Side-chain swaps in a minibinder against a DUF305 domain-containing protein

A binder for this site must cover a largely nonpolar helical surface while satisfying the histidines and asparagines set into it. The target is a DUF305 domain-containing protein from Comamonadaceae, possibly a single domain of it, and the binder has 79 residues. All structures and binding effects here are computed from modelled interfaces, not measured.

Target: MSTPTCTASNAAYAQANAKMHQDMAVPLTGDADVDFLAGMIPHHQGAVDMAEVVLKYGKDPKVKKLAQDIVAAQKKEIAIMQAWLAEKKASK

Starting binder: SEARREMRRMVARYVKGYEGYSEALLEAIKDEDRFMARALKEAAGGKDDPDLEFLIAMWEDYAELKQRLLERKRRERAQ

A model of the two together, with the target as the first chain:
Amino acid sequence: MSTPTCTASNAAYAQANAKMHQDMAVPLTGDADVDFLAGMIPHHQGAVDMAEVVLKYGKDPKVKKLAQDIVAAQKKEIAIMQAWLAEKKASK
Amino acid sequence: SEARREMRRMVARYVKGYEGYSEALLEAIKDEDRFMARALKEAAGGKDDPDLEFLIAMWEDYAELKQRLLERKRRERAQ
Repeated sequence: MSTPTCTASNAAYAQANAKMHQDMAVPLTGDADVDFLAGMIPHHQGAVDMAEVVLKYGKDPKVKKLAQDIVAAQKKEIAIMQAWLAEKKASK
Repeated sequence: SEARREMRRMVARYVKGYEGYSEALLEAIKDEDRFMARALKEAAGGKDDPDLEFLIAMWEDYAELKQRLLERKRRERAQ
């Protein structure tokens, strides 16, 4: 998804956005814990993907440092949530 | 701004996938969207960067979409 006025970074943000929303729009199971984790994981991955676009195209060192910190922190949270989701599925 | 409007149109087709989310989940992801926008604004320090402004606007639009859905769900429960 791009527009005629988008820069390369704006096109990359739009692509990451489209993927994030697509991944979040999966069928719900009806288990509130599982559904919370299943929605939060792709939301976090979208934030990581967009921060990586900042790292590729960004010029401001302060903003790039924030992007690096976001990638590191959000990846840790994804790993935790993936482990919790696996525990929930195994207990069934 | 034209790019922002185009983005909103594209995102709207995914709104149906969020309609089944609990209010707690919607609120949590909305709050994260707002945090991302605020953090980026603070790091930029008020500098005008059109690419960064596009990203900030995307996070703000995500939050507003979820806020509108939350408000609709709350109205429906109040009936």

Initially, binder Y14, Y18 and Y21 form a loop over target H21, M24 and L28. The binder's second helix runs past target F36, M40, H43 and L66, and its third covers target Y13, N17 and M50. Every swap is in the binder. Each mutant is compared with the parent sequence, the best design up to that point, and its swaps are dropped unless it becomes the new parent.

Mutant 1. G17P/I29M/A39R is predicted to bind much better and becomes the parent sequence. In the second helix, M29 keeps the isoleucine's contacts with target M24 and H43 and exchanges M40 for G39. R39 rests against target L66, which alanine only grazed, plausibly using its long aliphatic stem. Binder M36 also reaches target Q74. P17 makes no steady contact but may stiffen the loop. The gain cannot be assigned to one swap.

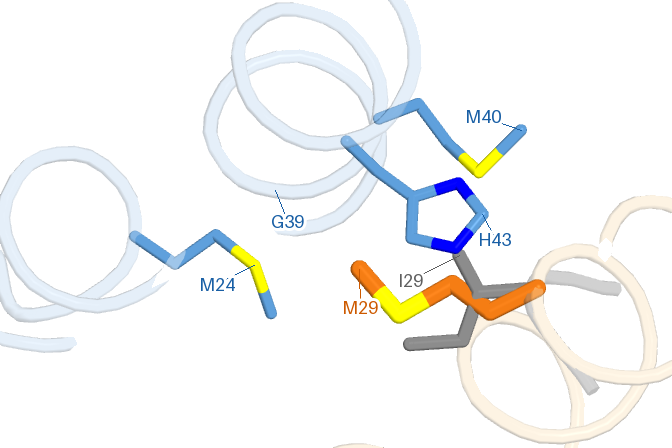
I29M with target M24, G39, M40 and H43; in all close-ups the old side chain is gray, the new one orange and the target's residues blue. Here and below, any dashes link polar atoms that lie close in one sampled model; the text counts only contacts that most of the models share.

Mutant 2. E2M/E32A is predicted to be strongly deleterious, and no reliable complex emerges. Binder E2 has no steady target contact, whereas E32 lies against target H43, near the like charge of E77. Alanine removes that repulsion but also most of the side chain, which may leave H43 uncovered.

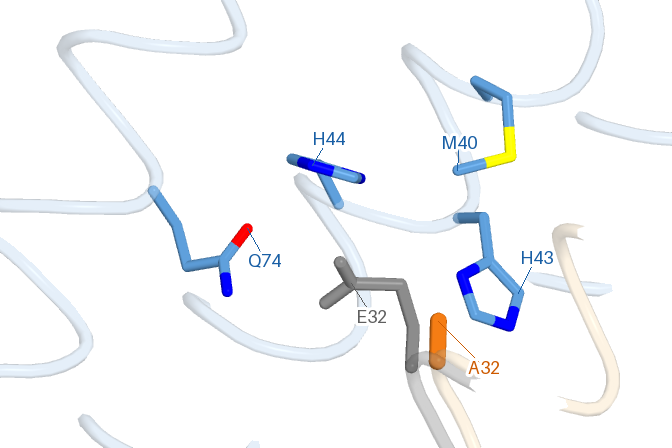
E32A with target M40, H43, H44 and Q74.

Mutant 3. M10R/A24L/R39K is predicted to diminish binding sharply, leaving the binder's placement uncertain. In the parent, binder M10 contacts target A14, A24 brushes target F36 and R39 meets target L66. A charge facing alanine or extra bulk beside F36 could each be costly, and even the conservative lysine cannot be cleared.

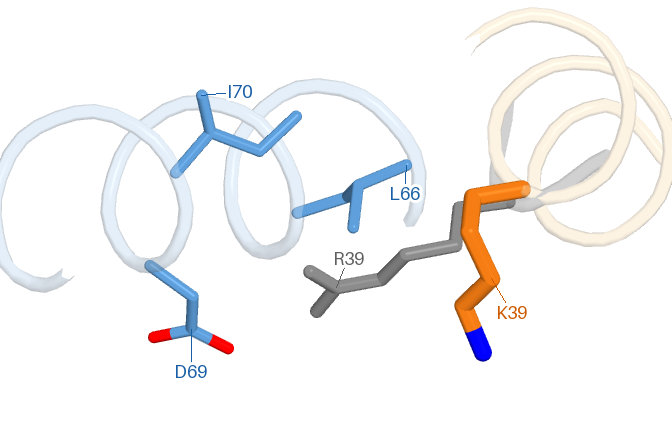
R39K with target L66, D69 and I70.

Mutant 4. M10V/D33S/L52M is predicted to bind far worse, with no dependable pose. The swaps alter binder contacts with target A14, H43 and V63, respectively. Serine may be too short to keep the hydrogen bond from D33 to H43, though the other changes could contribute.

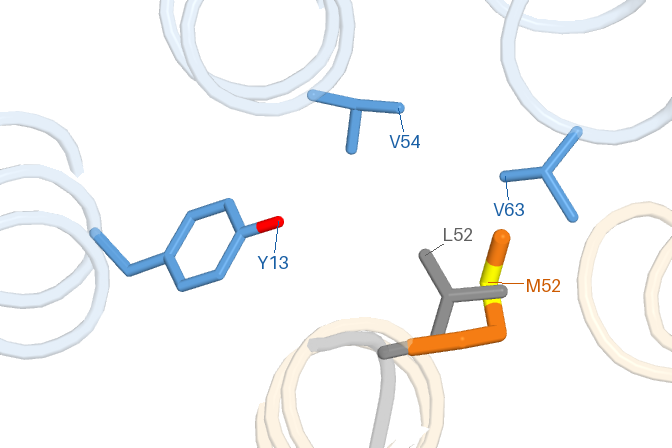
L52M with target Y13, V54 and V63.

Mutant 5. M29K/A43D is predicted to be highly deleterious, and the model cannot settle on a complex. Binder M29 lies among target M24, G39 and H43, and binder A43 against target V63 and L66. Both swaps put charge into largely nonpolar contacts, where shedding water is probably expensive.

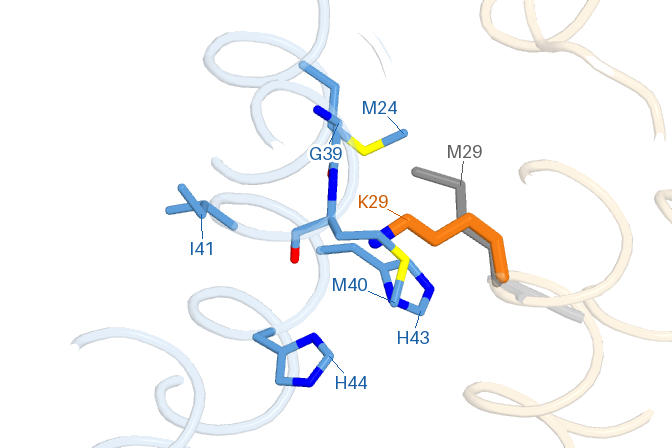
M29K, laid onto the earlier design's pose, with target M24, G39, M40, I41, H43 and H44.

Mutant 6. For L25W/D51N, binding is predicted to be much worse and the docking is unreliable. Binder L25 fits against target F36 and M40, where tryptophan may be too large. D51, at the start of the third helix, only skims target S9 and Y13 in this parent, so the cost of neutralizing it is unclear.

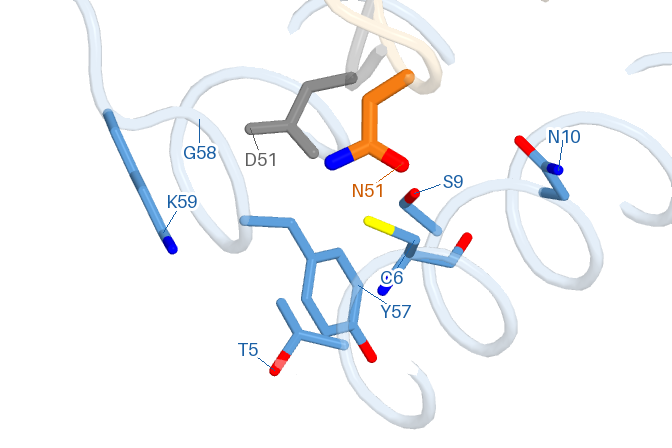
D51N with target T5, C6, S9, N10, Y57, G58 and K59.

Mutant 7. E2I/M10V is predicted to bind worse. Position 2 makes no steady contact with either side chain. Binder M10 lay against target A14, but the shorter valine only grazes target N17, suggesting that the first helix needs reach here.

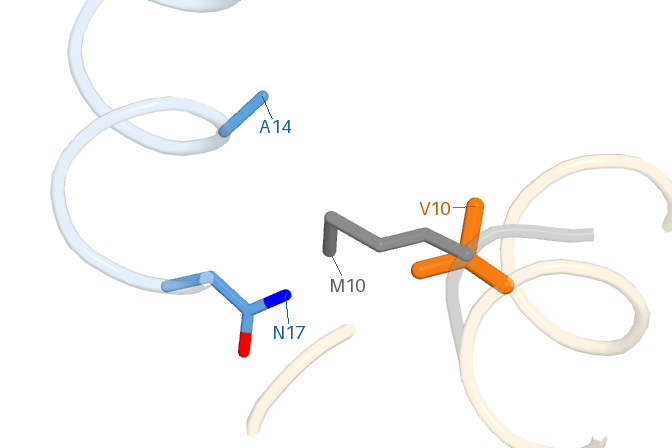
M10V with target A14 and N17.

Mutant 8. E6A/F54L is predicted to diminish binding greatly and yields no trustworthy pose. Binder E6 hydrogen-bonds to the backbone of target M1, and F54 lies against target N10 and Y13. Alanine cannot form that side-chain bond, and leucine lacks the ring's broad face; either loss could matter.

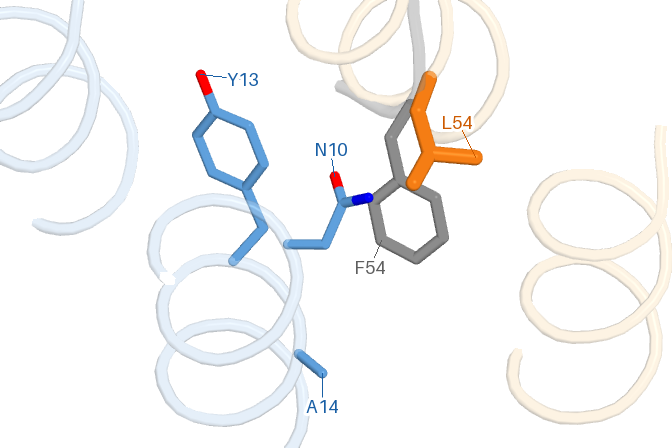
F54L with target N10, Y13 and A14.

Mutant 9. R9I/D51Y is predicted to be severely deleterious, with the binding mode unresolved. Binder R9 has no steady target contact, and D51 only light ones with target S9 and Y13, so the contacts explain little. Aspartate often stabilizes the start of a helix, a role that both asparagine and tyrosine might fill less well.

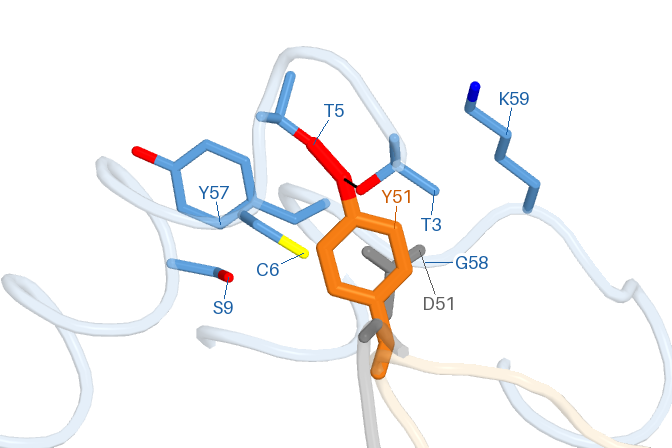
D51Y with target T3, T5, C6, S9, Y57, G58 and K59.

Mutant 10. E32L/Y62D is predicted to boost binding and becomes the parent sequence. L32 contacts target H44 as well as H43 and removes the charge near target E77, plausibly supplying the bulk that alanine lacked. D62 gives up the tyrosine's hydrogen bond to target N17 and its packing against N17 and H21, but hydrogen-bonds to H21. Elsewhere, binder L25, M36 and D51 gain target G39, A47 and T7, respectively, while Y21, M29 and M36 lose packing with M24, G39 and Q74. Neither swap is tested alone.

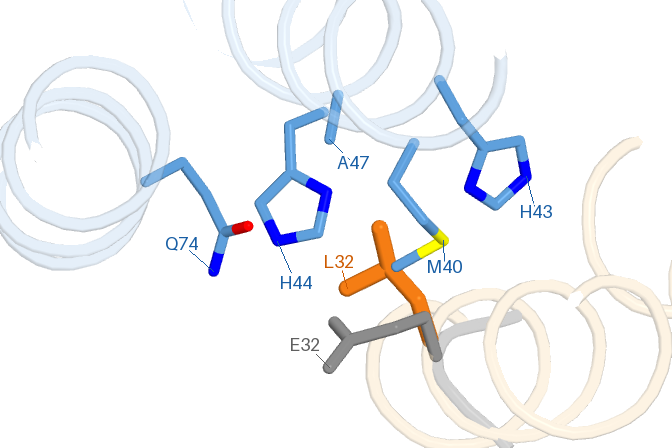
E32L with target M40, H43, H44, A47 and Q74.

Mutant 11. G20T/L40V is predicted to bind much worse, and no convincing complex forms. Binder G20 sits in the loop, just brushing target L28, and L40 contacts target L66. Threonine may restrict the loop's backbone, while valine is shorter than leucine and less suited to a helix.

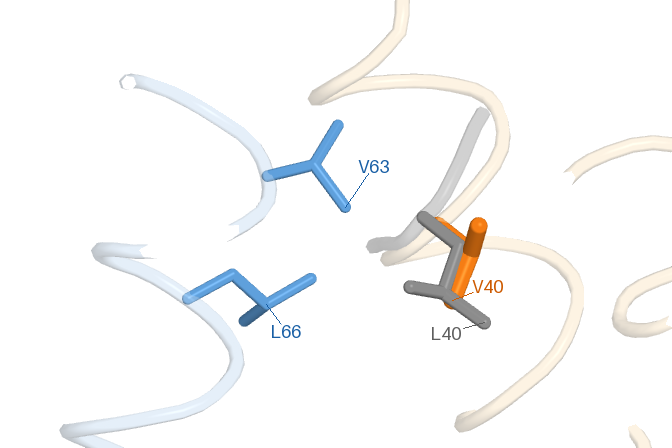
L40V with target V63 and L66.

Mutant 12. A large drop in binding is predicted for L25I/M36V/D62S, which lacks a credible pose. In the parent, binder L25 covers target F36, G39 and M40, binder M36 spans target A47 and I70, and D62 bonds to target H21. Two β-branched residues in the second helix could disturb both its stability and its fit.

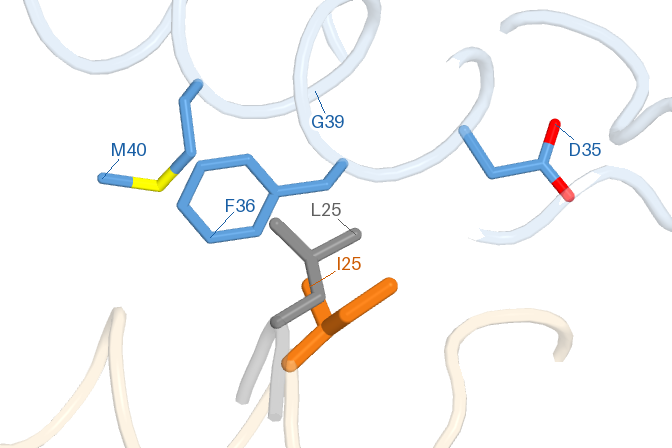
L25I with target D35, F36, G39 and M40.

Mutant 13. K47N/K66L is predicted to be beneficial and becomes the parent sequence. The local contacts do not explain why: loop residue N47 grazes target D60 as lysine did, and binder position 66 loses its faint touch on target H21. Elsewhere, binder R4 gains a hydrogen bond to target N10, M7 and V11 meet target A11 and A14, and D62 loses its bond to H21. The benefit may be indirect, through the seating of the first helix.

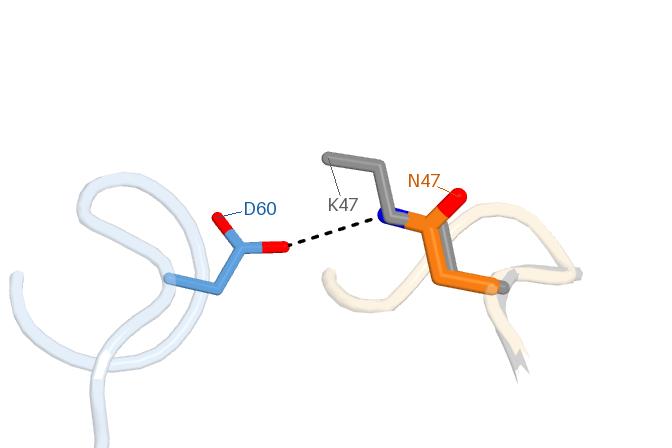
K47N with target D60.

Mutant 14. A28E/F54Q is predicted to bind far worse. E28 keeps the alanine's contacts with target F36 and M40, but sets a carboxylate against nonpolar side chains. Q54 hydrogen-bonds to target N10, including its backbone, yet loses target Y13. The new target contacts of binder R4, M7 and V11 vanish, while the bond from D62 to target H21 returns. Added hydrogen bonds apparently do not offset the poorer nonpolar fit.

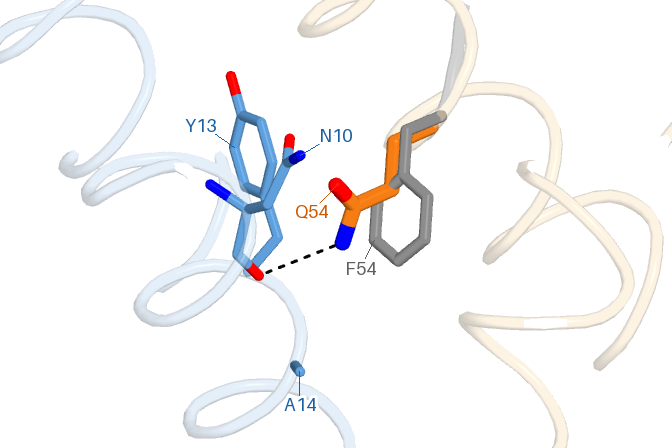
F54Q with target N10, Y13 and A14.

Mutant 15. P17V/Y18Q/F54Y is predicted to diminish binding substantially. Binder P17 now lies against target M24 and A25, and valine retains only A25. Q18 loses the tyrosine's hydrogen bond to target H21 and scarcely reaches H21 or M24. Y54 preserves contact with target N10 and Y13, so the loop is the likelier cause. Contacts elsewhere shift as in mutant 14.

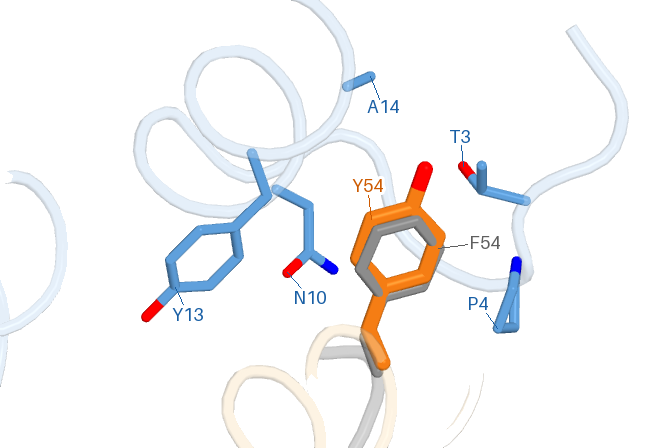
F54Y with target T3, P4, N10, Y13 and A14.

Mutant 16. Y18L/L40V is predicted to be deleterious. L18 retains target M24 but neither bonds to nor covers H21, and V40 nearly loses target L66. Binder R4, M7, V11 and D62 shift as in the previous two mutants, so that pattern is not specific to these swaps. Together with Y18Q, this suggests that position 18 benefits from both ring and hydroxyl.

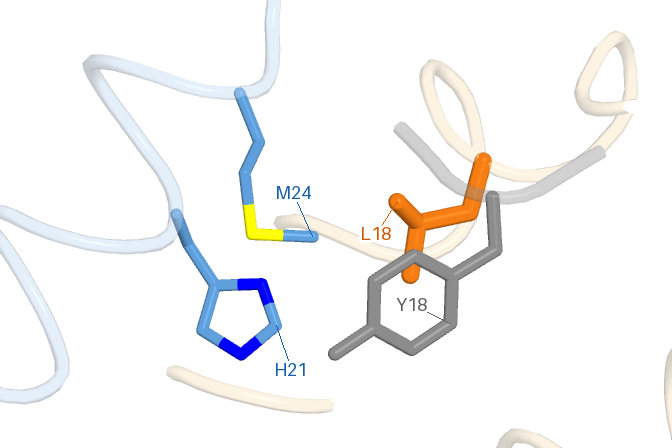
Y18L with target H21 and M24.

Mutant 17. L25I/D62Y is predicted to bind much worse, and its orientation cannot be established. Binder D62 only skirts target H21 and H43 in this parent, and tyrosine occupied the position in earlier, well-defined complexes. Suspicion therefore leans toward L25I, shared with mutant 12: the surface of target F36, G39 and M40 may prefer leucine's shape.

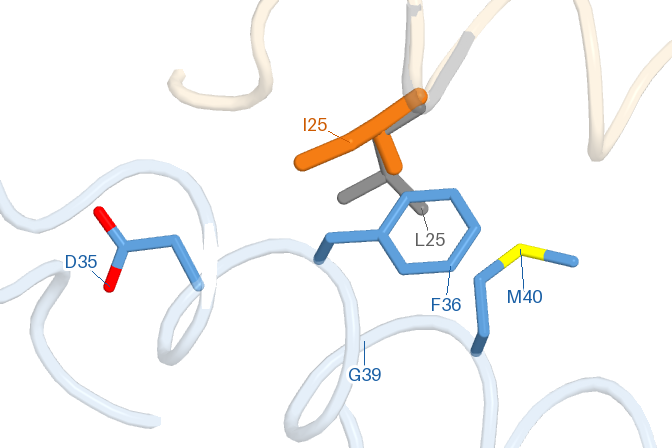
L25I with target D35, F36, G39 and M40.

Mutant 18. D33L/M36L/D51I is predicted to be strongly deleterious, again without a reliable pose. In the parent, binder D33 hydrogen-bonds to target H43, and M36 contacts target A47 and I70. D51 bonds to target T7 and, through its backbone, to N10. Nonpolar replacements for the aspartates cannot make their side-chain hydrogen bonds, a plausible source of the loss.

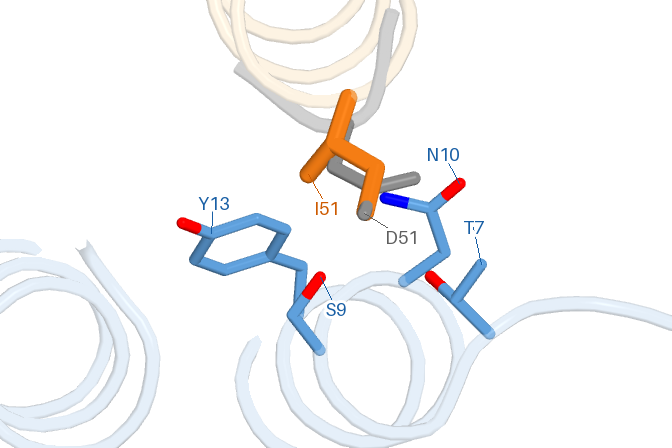
D51I, laid onto the earlier design's pose, with target T7, S9, N10 and Y13.

Mutant 19. M36L/L65Y is predicted to bind better and becomes the parent sequence. L36 keeps target I70 but loses A47, and position 65 has no steady contact before or after. Binder M10 gains target C6 and N10, and P17 gains target H21, while R4, M7 and Y14 lose target N10, A11 and H21, respectively. These changes give no clear explanation. Tolerance of M36L here does, however, point to the aspartate swaps in mutant 18.

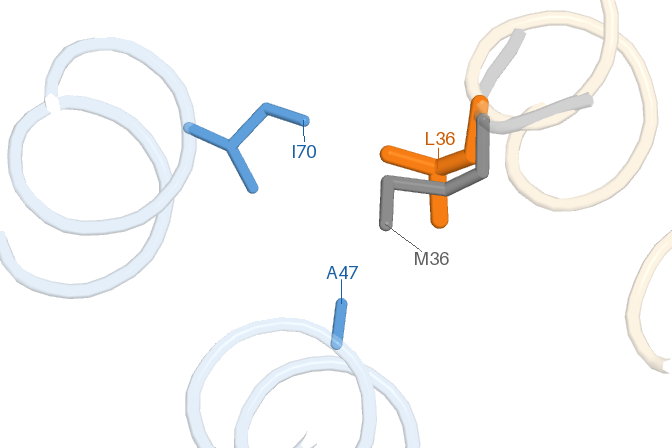
M36L with target A47 and I70.

The best design overall is mutant 19, which carries G17P/I29M/E32L/M36L/A39R/K47N/Y62D/L65Y/K66L. It has a confidently modelled interface and is predicted to bind much better than the starting binder.

Final binder: SEARREMRRMVARYVKPYEGYSEALLEAMKDLDRFLARRLKEAAGGNDDPDLEFLIAMWEDDAEYLQRLLERKRRERAQ

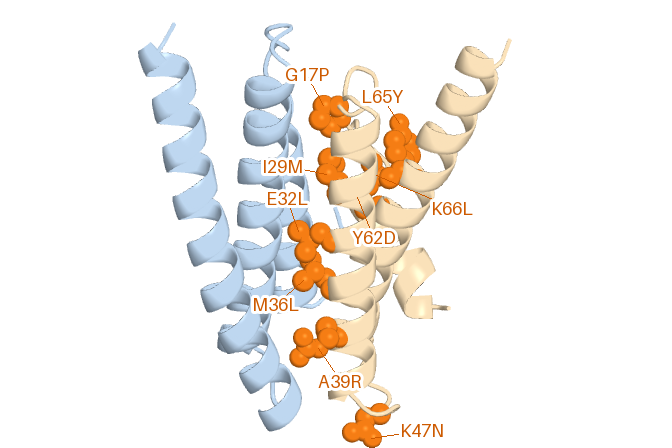
The whole final complex, with the target pale blue, the binder pale orange and side chains that differ from the start as orange spheres.

The predictions favor a closely fitted nonpolar face with a few polar anchors, although the grouped swaps leave individual preferences as inferences. In the binder's second helix, they favor leucine at 25 and alanine at 28 against target F36 and M40, methionine at 29 against M24 and H43, and leucine at 32 over H43 and H44. Binder L36 covers target I70, while R39, L40 and the small A43 surround target L66. In the third helix, F54, L55, M58 and W59 provide large nonpolar side chains for the surface around target Y13 and M50. Binder M10 supplies reach toward target A14.

The favored polar anchors are binder D33 for target H43, D51 for target T7 and S9, and Y18 for target H21. Binder Y21 also bonds to the backbone of target M24, with P17 resting against the same residue.

The predictions disfavor charge at binder positions 28, 29 and 43, isoleucine or tryptophan at 25, and shorter side chains at 10 and 40. They also argue against removing the ring at 18 or 54, or replacing the aspartates at 33 and 51.